# A nanobody against an SLH domain-containing protein

The target is an SLH domain-containing protein from Firmicutes bacterium CAG:137.

Target sequence: MTGTTFCPDEAVTREQAATFLYRYVTEYLGLTPEQSGDLSGYSDSARISAYAREAVAWAVSESFLEGYGDGTLRPRANLTRAQMAKFLTILAQDF

Starting nanobody, numbered sequentially along its chain: QVQLVESGGGLVQPGRSLRLSCAASGYISSSNIIAWYRQAPGKQRELVASIFGKSSKYYADSVKGRFTISRDNGKNTVYLQMNSLKPEDTAVYYCNVRDYNYWGQGTQVTVSS

Structure prediction before any mutation:
């Protein structure tokens, strides 16, 4: 996933999903985030790819991406089916 | 699916403030885009402000720095705080889910000395 094309049959990581949503909100919808998340409390925050760090911080601040009970974000883990369903629901504009 | 009702309009003097409320009859997801629009007589309806999630926001240039859109922590009400009101802000104000084609009655804001 390059952040410009979404391929539904390919695995999507949590940080890739956050990046796609961030670009959707800021570039396509033209909205300006007023908050960002503090990632320092997550033990695996160093594993966040450089390209995704801003988007992941934003996604955490919006609660679109939530940490796990063990204090990790798992930014490079693939989305589960349930997480993918939540991600797609956030993208839906027909309310 | 979501029913939105506007309130809080009124007649105020220039320079004063009003707070508009947009109350939902159902649950508003934090991911929904809720927007305020306004329509002055003889003008097309224009987007004033919108909010996605908790704090991702847009403002029209004519209201930046004077208006603030916000969402209730309970997720059932979106507000438009309108400060430093000008006669040019006189309009019927509508809230809606962004790009939804059905419009309510709106709430009249009149700024006049």
């Amino acid at each position: 996933m390059t952040g410009t094309t979404f391929c539904p049959d390919e695995a999507v990581t949590r940080e890739q999903a956050a990046t796609f949503l961030y670009r959707y909100v800021t570039e396509y919808l033209g909205l300006t985030p007023e908050q960002s998340g503090d990632l320092s409390g997550y033990s695996d925050s160093a594993r966040i790819s450089a390209y995704a760090r801003e988007a992941v911080a934003w996604a955490v601040s919006e609660s679109f991406l939530e940490g796990y009970g063990d204090g990790t974000l798992r930014p490079r883990a693939n989305l589960t089916r349930a997480q993918m369903a939540k991600f797609l629901t956030i993208l839906a504009q027909d309310f | 699916q979501v029913q939105l009702v506007e309130s809080g309009g009124g007649l105020v003097q220039p320079g004063r403030s009003l707070r508009l409320s947009c109350a939902a009859s159902g649950y508003i997801s934090s991911s929904n885009i809720i927007a305020w629009y306004r329509q002055a007589p003889g003008k097309q309806r224009e987007l004033v402000a919108s909010i996605f999630g908790k704090s991702s926001k847009y403002y029209a240039d004519s209201v930046k720095g004077r208006f603030t859109i916000s969402r209730d922590n309970g997720k059932n009400t979106v507000y438009l705080q309108m400060n430093s009101l000008k006669p040019e802000d006189t309009a019927v104000y509508y809230c809606n889910v962004r790009d939804y084609n059905y419009w309510g009655q709106g709430t009249q804001v009149t700024v006049s000395s």

All structures and binding outcomes here are predicted by computation, and none comes from an experiment.

## CDR2 and CDR3

Round 1. What does S56A do to the starting nanobody, our first template? Binder S56 touches target L31 and hydrogen-bonds to target W58 and E62.

Result: Computed binding holds level, and the template stays. Alanine keeps only the L31 contact, so the serine's hydrogen bonds appear dispensable here.

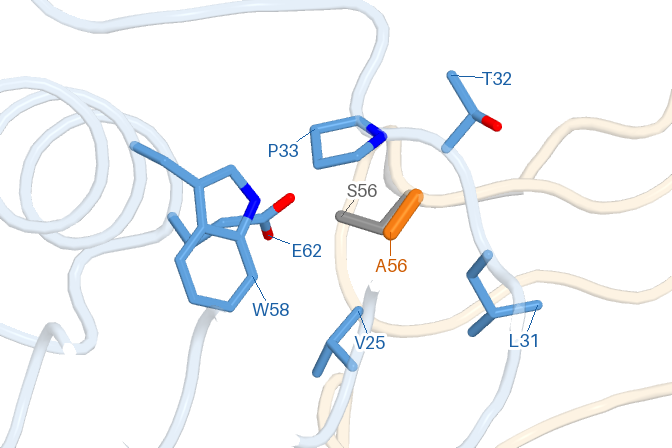
S56A near target L31, W58 and E62, with the old side chain gray, the new one orange and target residues blue. These views use one predicted model apiece and draw its polar contacts as dashes; some don't hold up in repeat predictions, and the text doesn't count them.

Round 2. How does R98V fare? Binder R98, in CDR3, hydrogen-bonds to the backbone of target L29.

Result: The mutation is predicted to be tolerated but is not kept. Valine lies against target D94 and F95, and gains and losses elsewhere may cancel out.

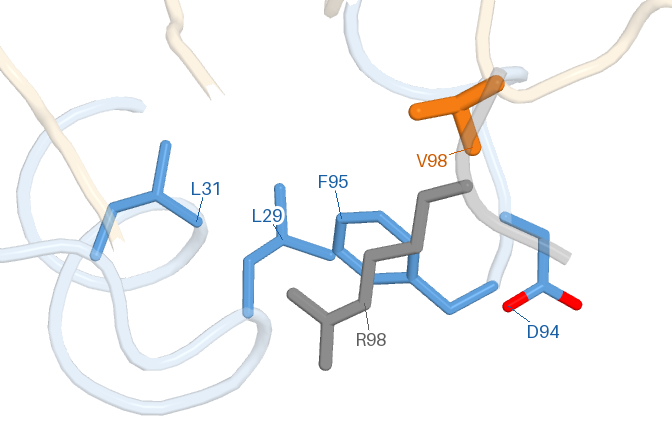
R98V near target L29, D94 and F95.

Round 3. What follows from F52L/S55T/S56V? Binder F52 rests against target V25, L29, L31 and F64. Binder S55 bonds through its backbone to target E34 and E62, beside the polar contacts of S56.

Result: Computed binding goes down sharply, and the set is dropped. The nanobody cannot be placed reliably, so contacts cannot show which mutation is responsible.

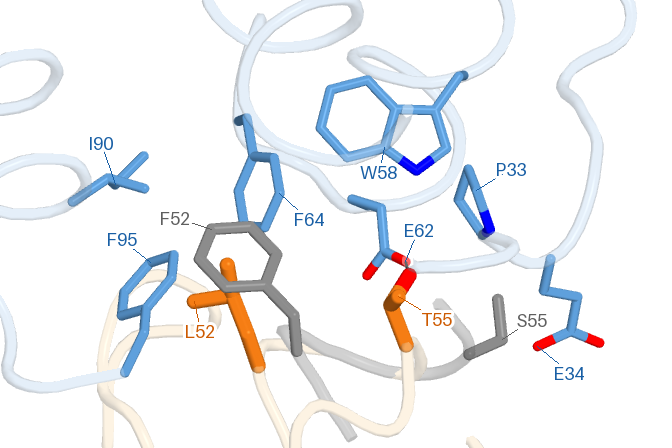
F52L and S55T near target E34, W58, E62 and F64.

Round 4. Does V97T matter? Binder V97 only grazes target Q93.

Result: Computed binding is essentially unchanged, as is the template. Threonine makes no lasting contact, suggesting that this position contributes little directly.

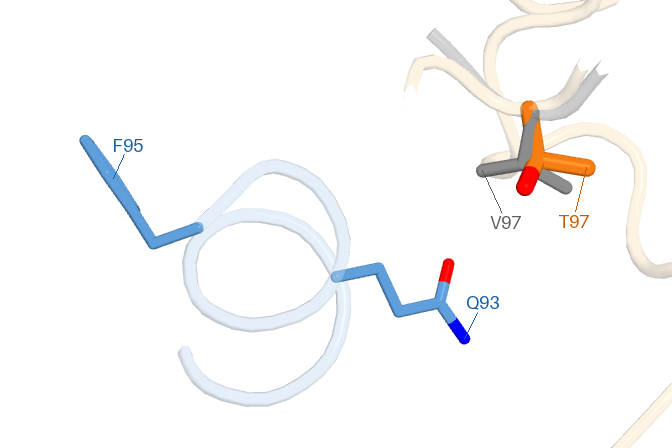
V97T near target Q93 and F95.

## Around target W58 and E62

Round 5. What happens with N32F/G53Y/S56Y? Binder N32 has no regular partner, G53 skims target E62 and F64, and S56 bonds to target W58 and E62.

Result: The set is predicted to be severely damaging and is discarded. No dependable binding arrangement emerges. Aromatic rings at 53 and 56 may crowd a close-fitting loop, though no mutation is isolated.

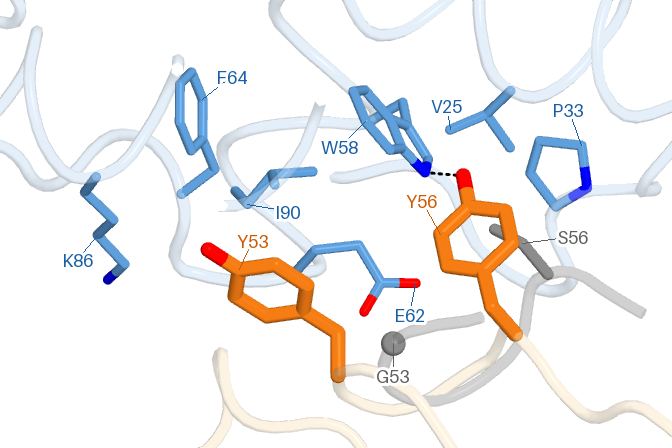
S56Y and G53Y near target W58, E62 and F64.

Round 6. What is the effect of S55E/Y58N? Binder S55 touches target Q35 and bonds to E34 and E62, while binder Y58 brushes target G30 and L31.

Result: Computed binding goes down, so the template stands. Glutamate keeps the serine's contacts and asparagine meets target L31, leaving the drop unexplained by contacts. Repulsion from target E34 and E62 is one possibility, and loss of the tyrosine ring another.

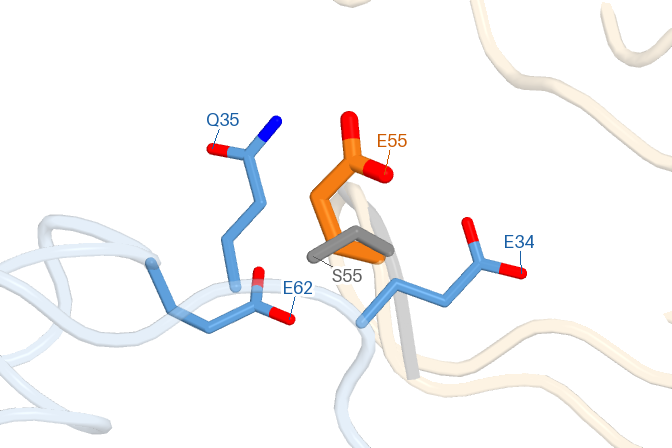
S55E near target E34, Q35 and E62.

Round 7. How does S56T compare? Binder S56 touches target L31 and hydrogen-bonds to target W58 and E62.

Result: Computed binding goes up, and this becomes the template. Threonine preserves those interactions and also reaches target P33. Its extra methyl group probably fills a little space while the hydroxyl stays engaged. Elsewhere, binder S31 gains a backbone bond to target Q93, and the contacts of binder F52 shift.

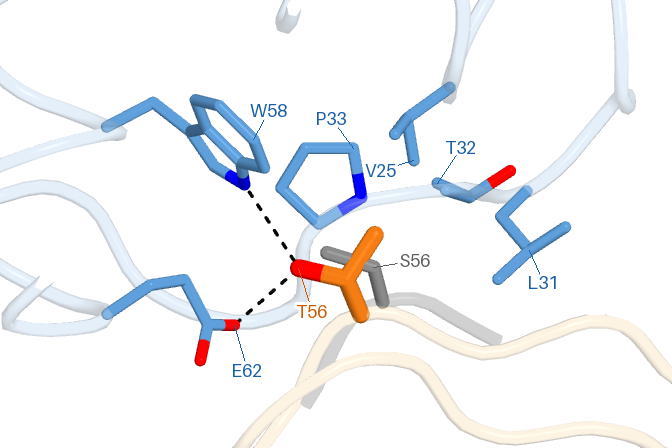
S56T near target L31, P33, W58 and E62.

Round 8. What does S31A/F52L/K54R bring? Binder S31, in CDR1, touches target I90 and bonds to Q93. Binder F52 now lies against target W58 and I90, and K54 hydrogen-bonds to target E62 and S63.

Result: The combination is predicted to be advantageous and becomes the template. Alanine adds target T89, leucine nestles among target V25, F64 and I90, and arginine retains the lysine's bonds. The flexible leucine may fit this hydrophobic patch better than a ring, but the credit belongs to the set.

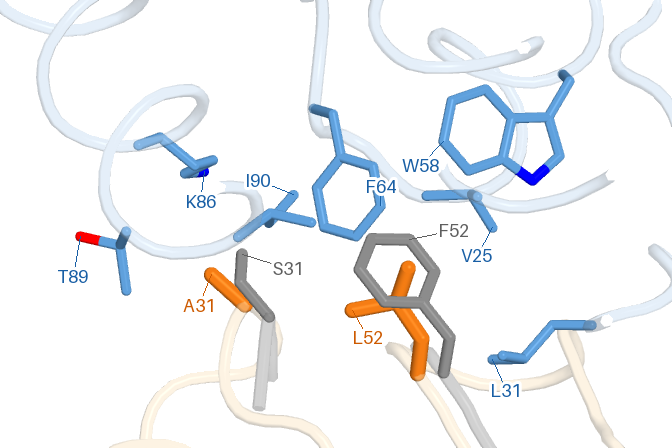
F52L and S31A near target V25, F64, T89 and I90.

## The target's C-terminal region and the CDR2 edge

Round 9. What comes of I34V/D99R/Y100G? Binder I34 and Y100 have no consistent target partner, and D99 lightly touches target A92 and Q93.

Result: Predicted to be tolerated, the set is not adopted. Arginine merely grazes target T89, and the other positions remain unengaged. Even a charge reversal seems to matter little this far out.

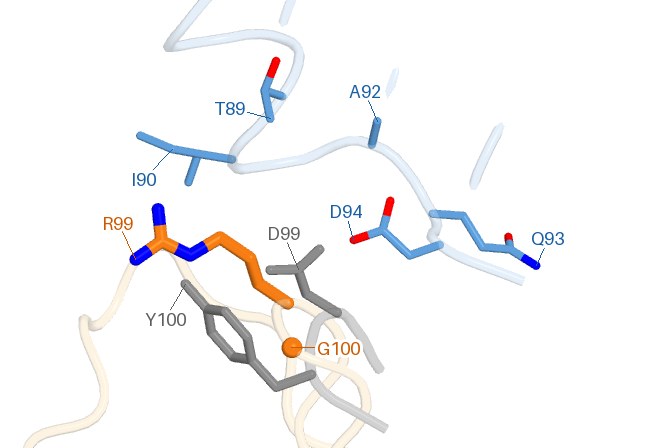
D99R and Y100G near target T89, A92 and Q93.

Round 10. What about S55T alone? Binder S55 bonds to target E34 and E62 and touches Q35.

Result: Computed binding stays level, and serine remains. Threonine reproduces its contacts, probably because backbone and hydroxyl are preserved. With F52L also accepted, suspicion for round 3 falls on S56V, although the templates differ and the combination itself could be at fault.

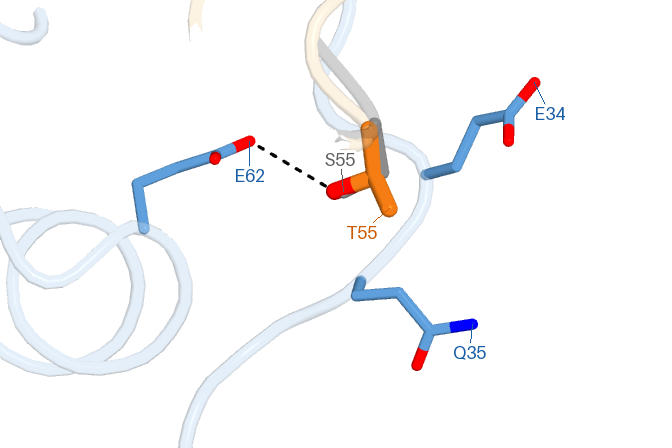
S55T near target E34, Q35 and E62.

Round 11. Does A31S/D99E make a difference? Binder A31 touches target T89 and I90 and bonds through its backbone to Q93. Binder D99 skims target A92 and Q93.

Result: There is no real change in computed binding, and the template stays. Serine matches alanine's contacts, while glutamate leans on target Q93. Either small residue seems to serve at 31.

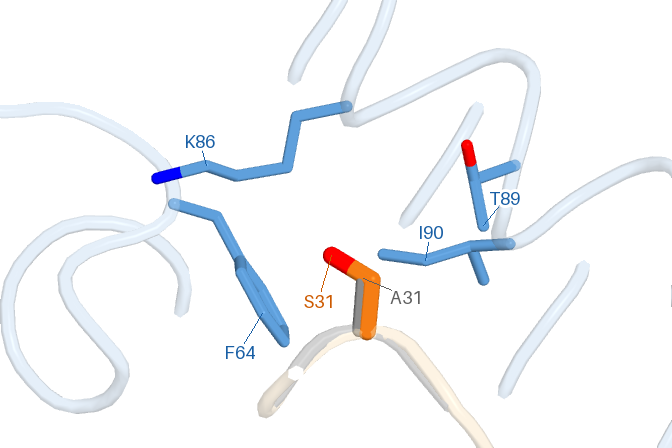
A31S near target T89 and I90.

Round 12. How does L52V/R98N/Y100N fare? Binder L52 sits among target V25, F64 and I90, R98 now forms a salt bridge with target D94, and Y100 is unengaged.

Result: The set is predicted to be damaging and is left behind. Valine touches target L31 and I90 but loses V25 and F64. Asparagine 98 meets target Q93, with no salt bridge. The shorter reach at 52 is a plausible cause, though not tested alone.

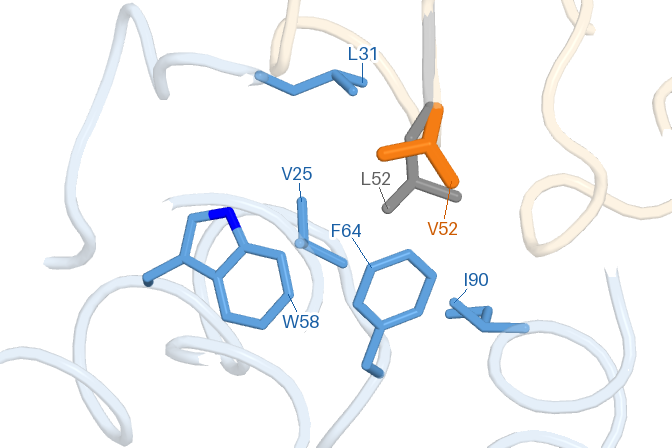
L52V near target V25, L31, F64 and I90.

Round 13. What does N32D/R98V do? Binder N32 brushes target T89 and Q93, and R98 pairs with target D94.

Result: Computed binding goes up, making this the template. Aspartate remains peripheral, while valine trades the salt bridge for contact with target F95. Binder framework residue L47 also meets F95, and binder S30 bonds to target K86. Burying the F95 ring may help, but R98V alone was neutral on the starting template, so N32D or the intervening mutations may contribute.

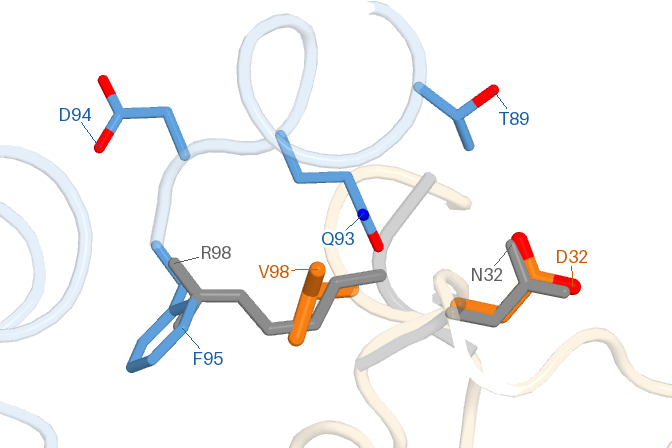
R98V and N32D near target T89, Q93, D94 and F95.

## The rim and the hydrophobic contacts

Round 14. Does Y59F change anything? Binder Y59 makes only glancing contact with target E34.

Result: The mutation is predicted to be tolerated, and tyrosine stays. Phenylalanine loses that faint contact, so the hydroxyl apparently adds little.

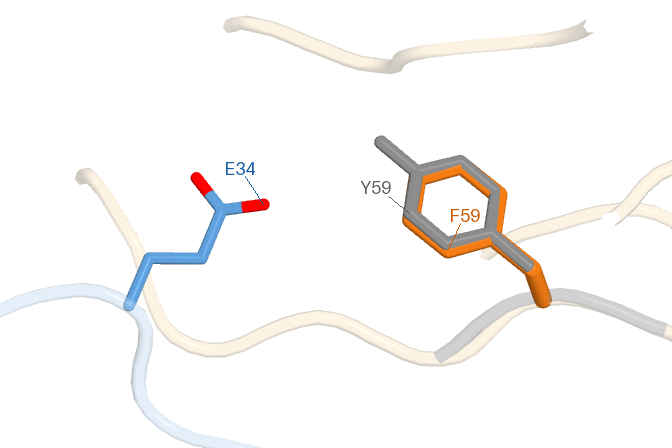
Y59F near target E34.

Round 15. What follows from S30Y? Binder S30 hydrogen-bonds to target K86.

Result: Computed binding is about the same, and the template is retained. Tyrosine gives up that bond and grazes target F64, while binder R54 loses bonds to target S61 and S63. The contacts do not explain why these losses cost so little.

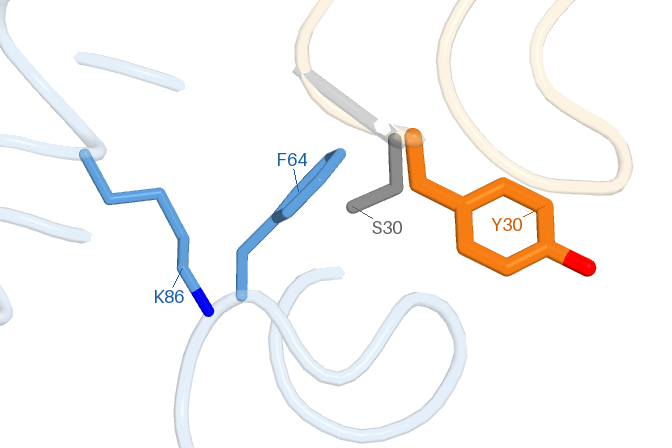
S30Y near target F64 and K86.

Round 16. What happens with L52G/G53A/V98W? Binder L52 contacts target V25, F64 and I90, G53 skims target E62 and F64, and V98 rests against target F95.

Result: Computed binding goes down steeply, and the set is rejected. The complex cannot be modelled with confidence. Emptying the hydrophobic patch, crowding position 53 or overfilling position 98 could each contribute.

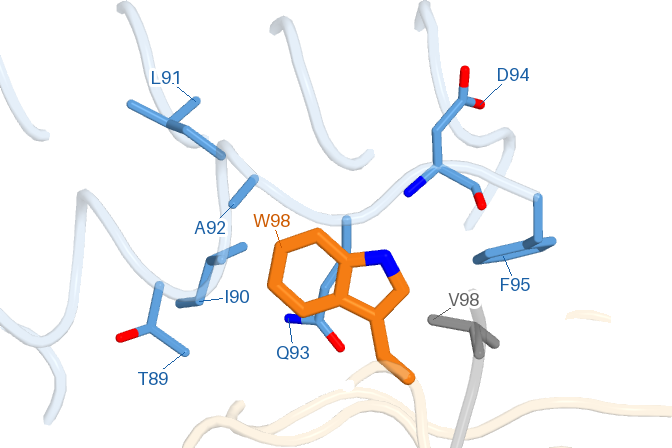
V98W, laid onto the earlier design's pose, near target Q93, D94 and F95.

## What this target wants

The best design is the round 13 template, carrying S31A/N32D/F52L/K54R/S56T/R98V. Its computed binding is far above that of the start, and its interface is predicted with confidence.

Final sequence: QVQLVESGGGLVQPGRSLRLSCAASGYISSADIIAWYRQAPGKQRELVASILGRSTKYYADSVKGRFTISRDNGKNTVYLQMNSLKPEDTAVYYCNVVDYNYWGQGTQVTVSS

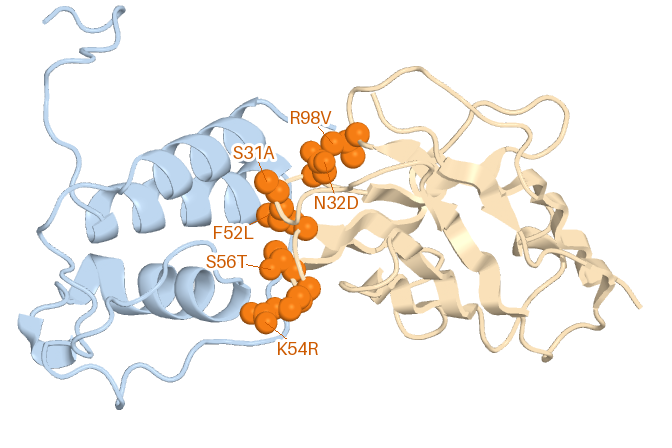
The final complex, with the target pale blue, the binder pale orange and side chains that differ from the start as orange spheres.

The predictions favor an interface centered on CDR2. Binder R54 hydrogen-bonds to target S61, E62 and S63, while binder S55 and K57 pair backbones with target E34 and T32, and K57 adds a salt bridge to E34. Serine or threonine suits 55. Threonine at 56, combining a hydroxyl with modest bulk, is the only mutation predicted to help on its own.

They also favor leucine at binder 52 for target V25, F64 and I90, a small residue at binder 31 against target T89 and I90, and valine at binder 98, joining binder I33, L47 and S50 around target F95. Binder positions 30, 59, 97 and 99 look permissive.

The choices to avoid are inferred from combined mutations: residues shorter than leucine at 52, anything larger than glycine at 53, valine or tyrosine at 56, tryptophan at 98, and glutamate at 55 paired with loss of binder Y58.